# Nanobody variants against dethiobiotin synthetase

The nanobody covers a surface of Actinomycetes dethiobiotin synthetase made of helices and neighboring loops, including both ends of the enzyme's chain. Every structure and every effect on binding described here is computed, not measured.

Target sequence: MSAYQVAVCGPRDCTDLDAAHAREVGRLLARAGATVLCGGGTGVMAAVAEGASRAGGLVIGVRPDTDRSTACTGLSAVLYTGMGEARNAILVSSADAVIVIGGSWGTLSELALAQRRGGIPVVSLGGWRILDVEGRPIDAAVAVTDPAAAVEVALRDV

Starting nanobody: QVQLVESGGGLVQPGGSLRLSCAASGFTIDDYFMTWVRQAPGKGPEWIATIYTSGSTRYADSTKGRFTISRDNAKNTLYLQMTSLKPEDTALYYCARVGVLRGGRSYFQYRGPGTQVTVSS

Residues are numbered sequentially along each chain, not by an antibody scheme. All replacements are in the nanobody's binding loops, CDR1 to CDR3. Each mutant is built from and compared with the current lead, initially the starting design.

## CDR1 and CDR3 at the target's N-terminal region

The first mutant combines D31W in CDR1 with L101H in CDR3. D31 forms a salt bridge with target R27, and L101 rests against target M1. Computed binding goes down sharply, and the mutant has no reliable placement on the target. Losing the charge pair may contribute, though neither replacement is tested alone.

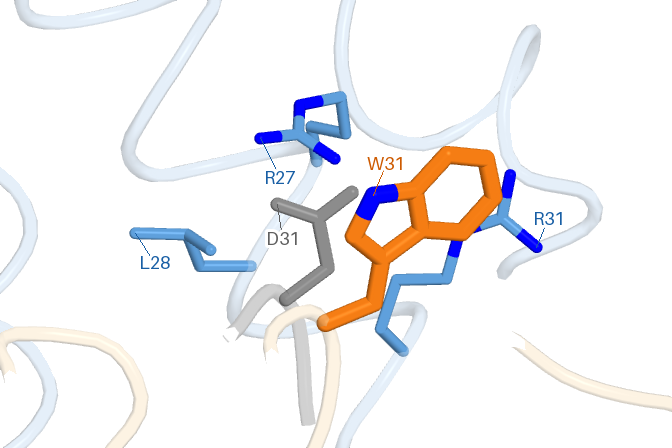
D31W beside target R27, L28 and R31, with the old side chain gray, the new one orange and target residues blue. Each close-up shows one of several predicted models, with close polar atoms joined by dashes; the text counts only contacts that most of the models share.

Y32K and F33K put lysines in CDR1, where Y32 lies against and hydrogen-bonds to target R31 and F33 contacts target L155. The pair is expected to hurt greatly. No dependable complex emerges, plausibly because lysine suits neither a positive neighbor nor a hydrophobic one.

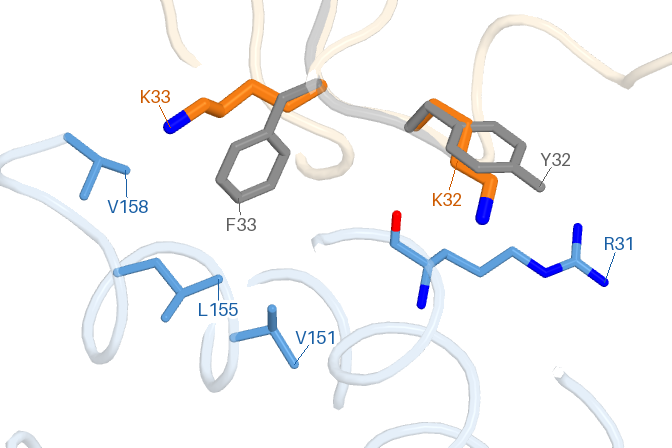
Y32K and F33K, overlaid on the earlier pose, with target R31, V151, L155 and V158.

D31M replaces the partner of target R27, while R102N replaces an arginine that lies along target S2, A3 and Y4 and pairs with target D96. Computed binding falls steeply, leaving the docking uncertain. Neither neutral side chain can form a salt bridge, which may explain the loss.

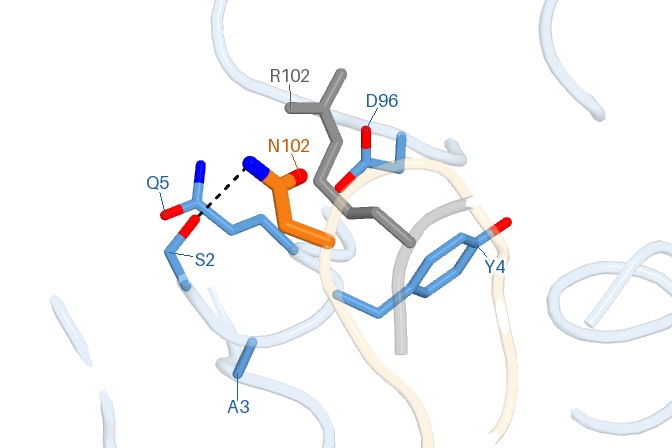
R102N with target S2, A3, Y4, Q5 and D96.

## CDR2 and CDR3 at the two ends of the target chain

S56G removes a CDR2 hydroxyl that bonds to target E152, and G104S adds one in CDR3, where glycine grazes target D157 and V158. Computed binding goes up, and this mutant becomes the current lead. S104 hydrogen-bonds to the backbone of target D157, while G56 only brushes target E152. Binder Y52 and S54 gain packing against target R156 and E152, respectively, and R102 loses it against target Y4. Either the new bond or a closer CDR2 fit could be responsible.

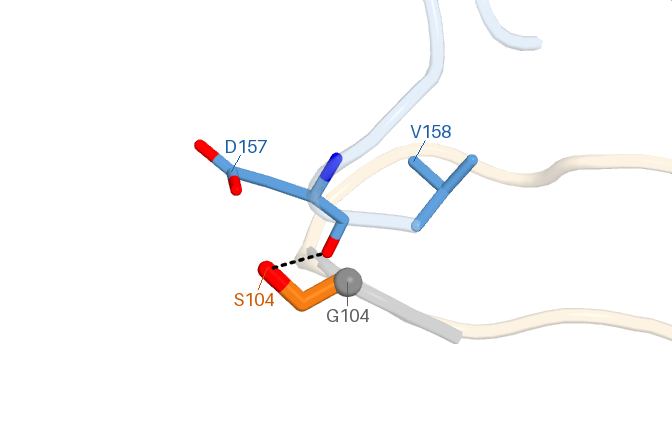
G104S with target D157 and V158.

T57D and Y107A alter peripheral residues: T57 skims target R156, and Y107 skims target A32 and G33. Together they are expected to hurt badly. The model finds no convincing arrangement, a result that such light contacts do not explain.

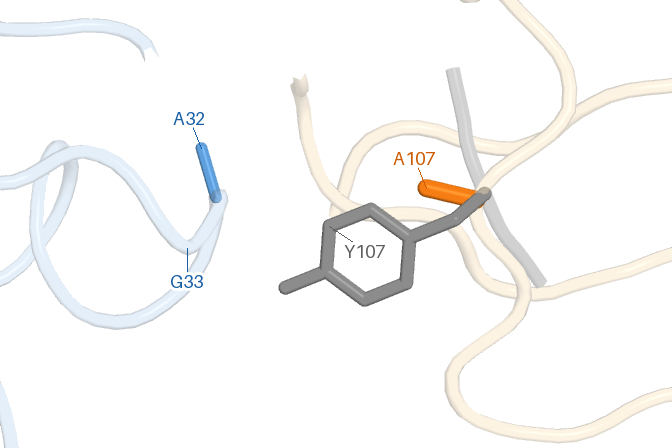
Y107A with target A32 and G33.

R58E and R102Y remove arginines that engage the backbone of target R156 and the side chain of target D96, respectively. Computed binding drops far below that of the current lead, with no trustworthy placement. A less positive binder may fit poorly beside target D96, E152 and D157.

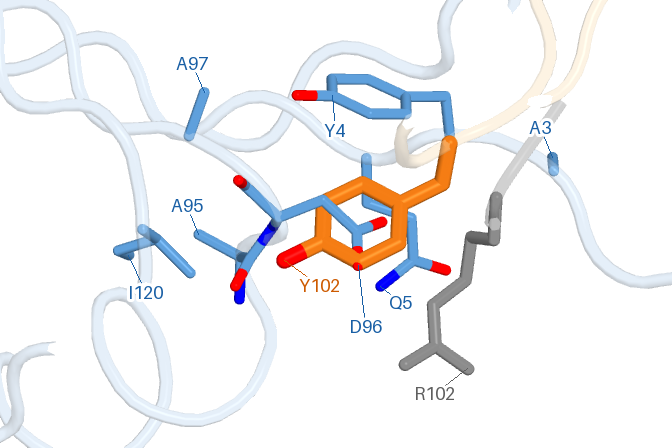
R102Y, overlaid on the earlier pose, with target A3, Y4, Q5, A95, D96, A97 and I120.

T53S trims a side chain lightly touching target L28 and A148, and L101G removes the one on target M1. Computed binding is essentially unchanged, so the current lead stays. S53 keeps the faint contacts, G101 grazes target M1, S2 and Y4, and binder R102 loses its packing against target A3. The leucine appears dispensable.

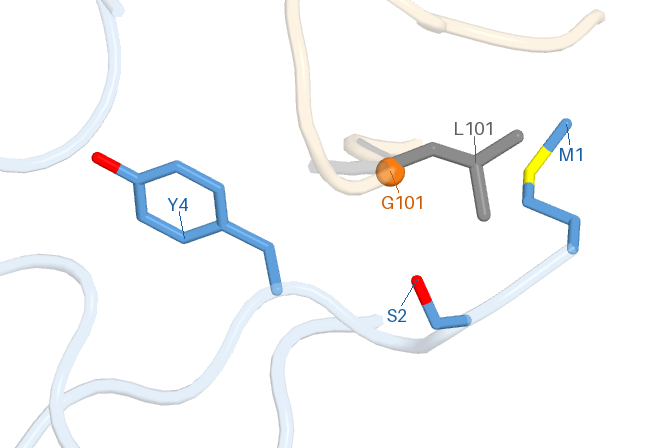
L101G with target M1, S2 and Y4.

T57Q and R58Y change neighbors at target R156, which T57 brushes and whose backbone R58 hydrogen-bonds. The pair is expected to make little difference and is not kept. Q57 has no lasting contact, Y58 bonds to target E152, and binder T53 settles against target L28. One polar contact may substitute for another.

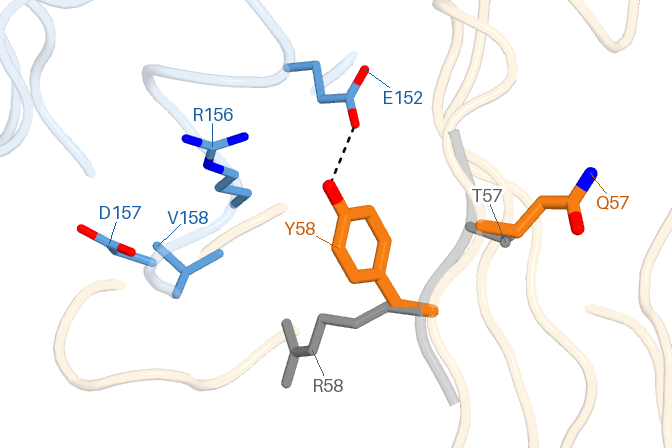
T57Q and R58Y with target E152, R156, D157 and V158.

G56S restores serine where glycine grazes target E152, and R102G removes the side chain lying against target S2, A3 and D96. Computed binding goes down. G102 keeps the backbone bond to target S2 but loses the salt bridge. S56 bonds to target E152 again, yet binder Y52 loses its hold on target R156, and S54 its packing against target E152. Both loops may share the cost.

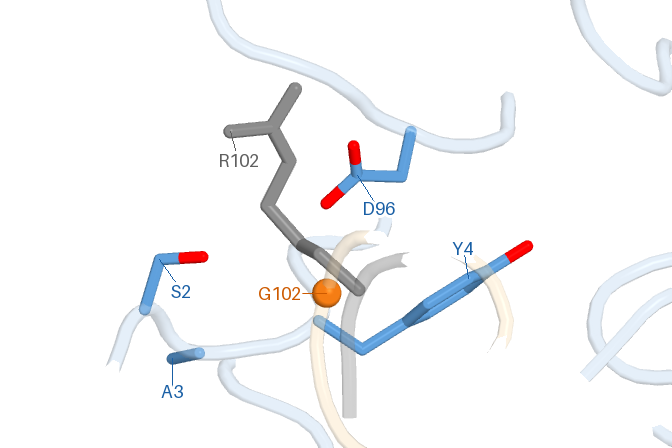
R102G with target S2, A3, Y4 and D96.

S104G and S106H change CDR3, where S104 bonds to the backbone of target D157 and S106 has no stable contact. The combination is expected to help, and both replacements enter the current lead. G104 only skims target D157, and H106 makes no persistent contact in this model. The benefit may be indirect: binder T53 gains a bond to the backbone of target A148, and D31 meets target L28. Against this, D31 nears the like-charged target E24, and binder S54 and V100 lose packing against target E152 and A34, respectively.

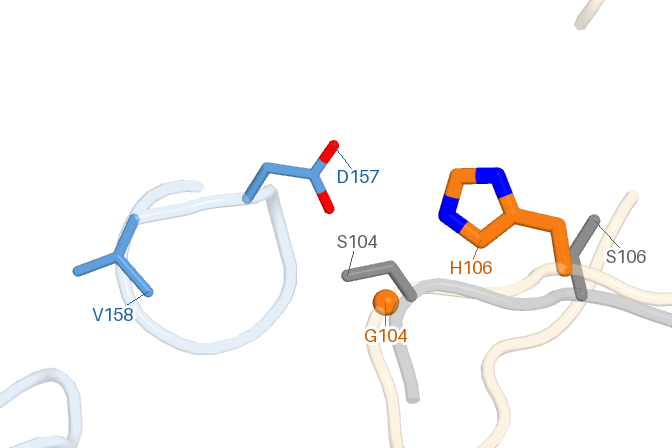
S104G and S106H with target D157 and V158.

## The helical face and the N-terminal segment

F33R replaces the ring on target L155, and R102E reverses the charge facing target D96. Computed binding goes down heavily, and the complex cannot be placed with confidence. Likely causes are a charge against a hydrophobic patch and repulsion between acids.

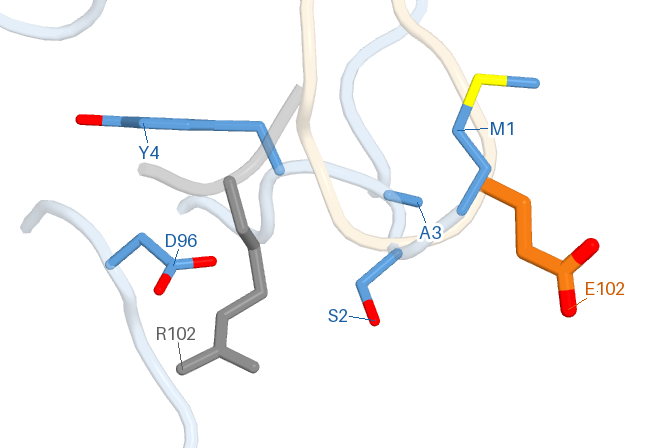
R102E, overlaid on the earlier pose, with target M1, S2, A3, Y4 and D96.

L101P and R102G alter the stretch touching target M1, S2, A3 and D96. They are expected to hurt severely, and no clear binding mode remains. Because an earlier mutant containing G102 stays docked, proline may add to the damage by distorting the loop backbone.

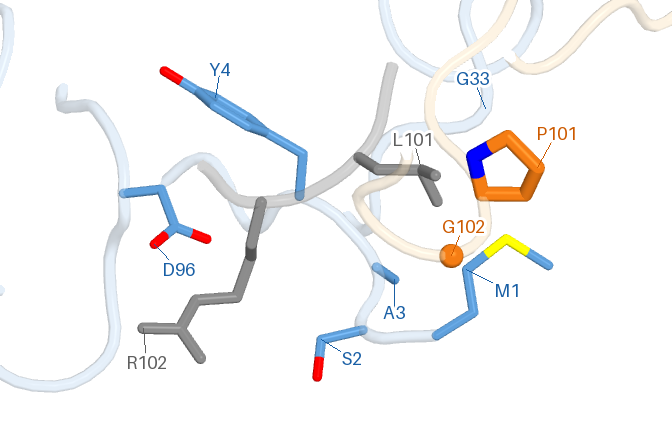
L101P and R102G, overlaid on the earlier pose, with target M1, S2, A3, Y4, G33 and D96.

Y32R replaces the tyrosine on target R31, while S54E replaces a serine that fits against target A148 and A149 and bonds to target E152. The result is a large fall in computed binding, without a reliable structure. Each new side chain would face a like charge, suggesting repulsion.

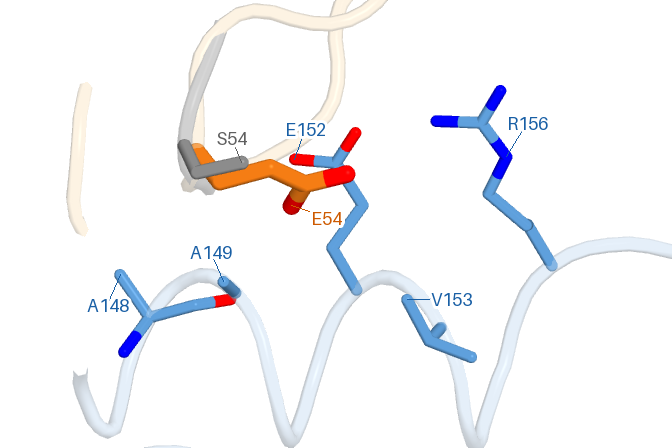
S54E, overlaid on the earlier pose, with target A148, A149, E152, V153 and R156.

G55Y and R102Y introduce rings where the G55 backbone bonds to target E152 and R102 pairs with target D96. Computed binding goes far down, and the orientation is uncertain. Crowding in CDR2, the missing salt bridge, or both could account for this.

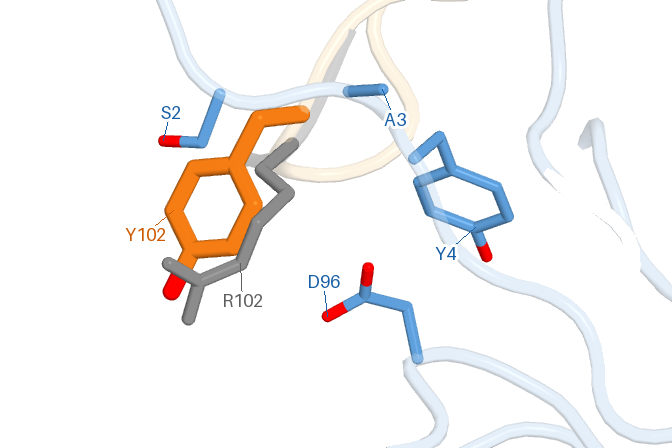
R102Y with target S2, A3, Y4 and D96.

## CDR2 around target E152

Y52T shrinks a residue lying against target E152 and R156, and S54M enlarges one contacting target A148, A149 and E152. These replacements are expected to hurt greatly. T52 loses steady contact, while M54 touches target A148 and E152 without the serine's hydrogen bonds. Binder T53 also loses its bond to target A148. New contacts from binder F33 and R58 to target V158 apparently cannot make up for the loosened CDR2.

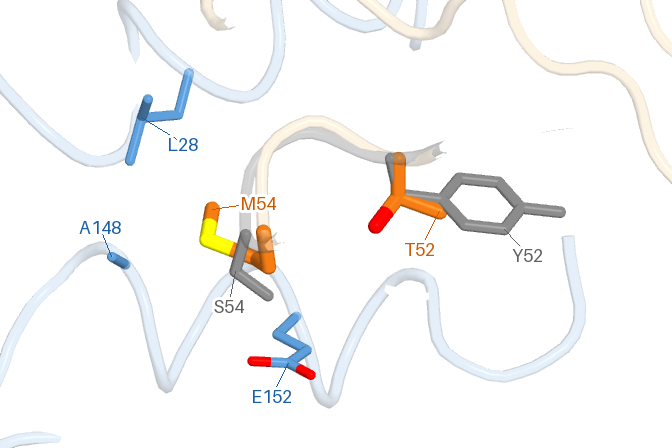
Y52T and S54M, with the old binder overlaid on the new pose, beside target L28, A148 and E152.

G56P and L101K replace a glycine whose backbone now bonds to target E152 and the leucine on target M1. Computed binding drops sharply, with no credible docking. Proline lacks a backbone amide hydrogen and restricts loop shape, making it a plausible cause, though lysine's share is unknown.

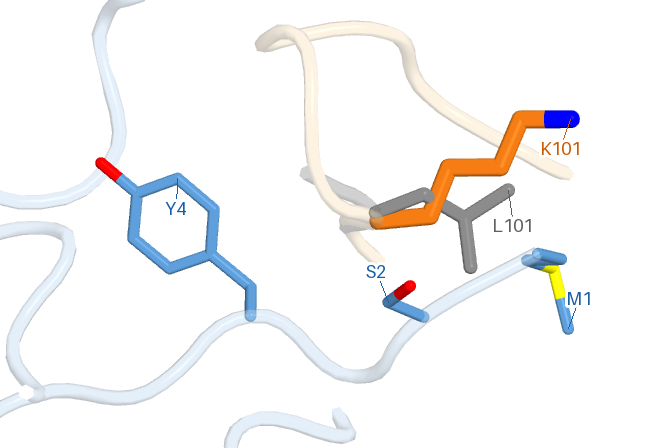
L101K with target M1, S2 and Y4.

G56T and L101R act on the same contacts, with target E152 and M1. Computed binding goes up, making this mutant the current lead. T56 both hydrogen-bonds to and presses against target E152, and R101 retains contact with target M1. Binder F33 gains packing against target E152 and R156, and V100 regains target A34. Threonine's methyl group may supply a fit that serine lacks, but its effect cannot be separated from the arginine's.

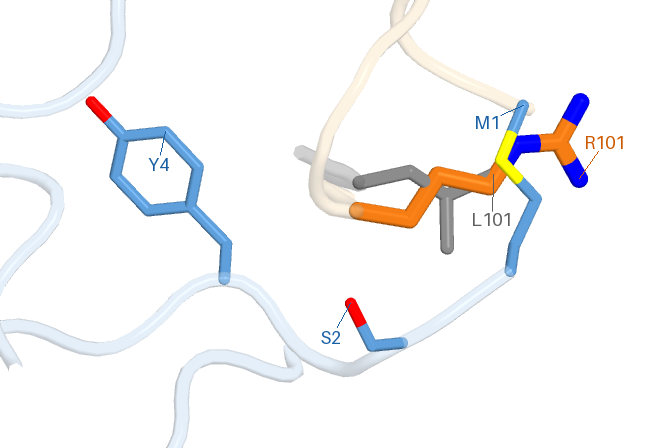
L101R with target M1, S2 and Y4.

## The whole interface

The best design carries S56T, L101R and S106H relative to the start. Its computed binding is far higher, and its interface is predicted with confidence. In this model, binder H106 bonds to the backbone of target L155 and lies against target R156 and V158. Binder R58 forms a salt bridge with target D157, although it also sits near the positive target R156.

Final nanobody: QVQLVESGGGLVQPGGSLRLSCAASGFTIDDYFMTWVRQAPGKGPEWIATIYTSGTTRYADSTKGRFTISRDNAKNTLYLQMTSLKPEDTALYYCARVGVRRGGRHYFQYRGPGTQVTVSS

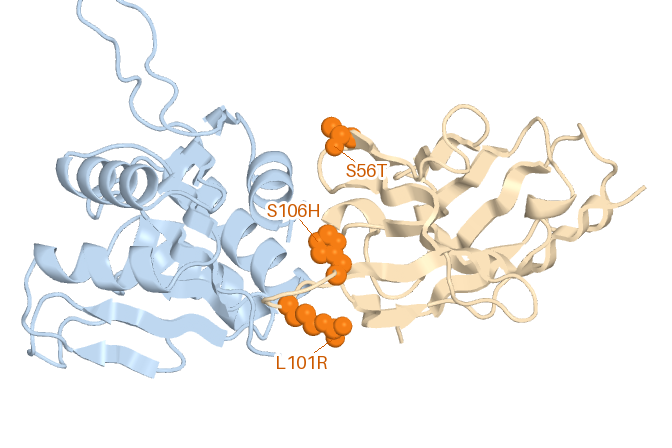
The final complex, with the target pale blue, the binder pale orange and side chains that differ from the start as orange spheres.

The predictions favor a binder that surrounds target E152 with compact hydrogen-bond donors, S54 and T56, beside an aromatic Y52. They also favor keeping Y32 against target R31, hydrophobic F33 and V100 against target L155, and the charge pairs of D31 with target R27 and R102 with target D96. Because replacements come in pairs and V100 is never varied, these assignments remain inferences.

Binder position 101 is more permissive, accepting leucine, glycine or arginine, and position 58 accommodates tyrosine as well as arginine. The predictions disfavor mutants with proline at 56 or 101, larger residues at 54 or 55, positive charges in place of the CDR1 aromatics, or loss of the arginine at 102.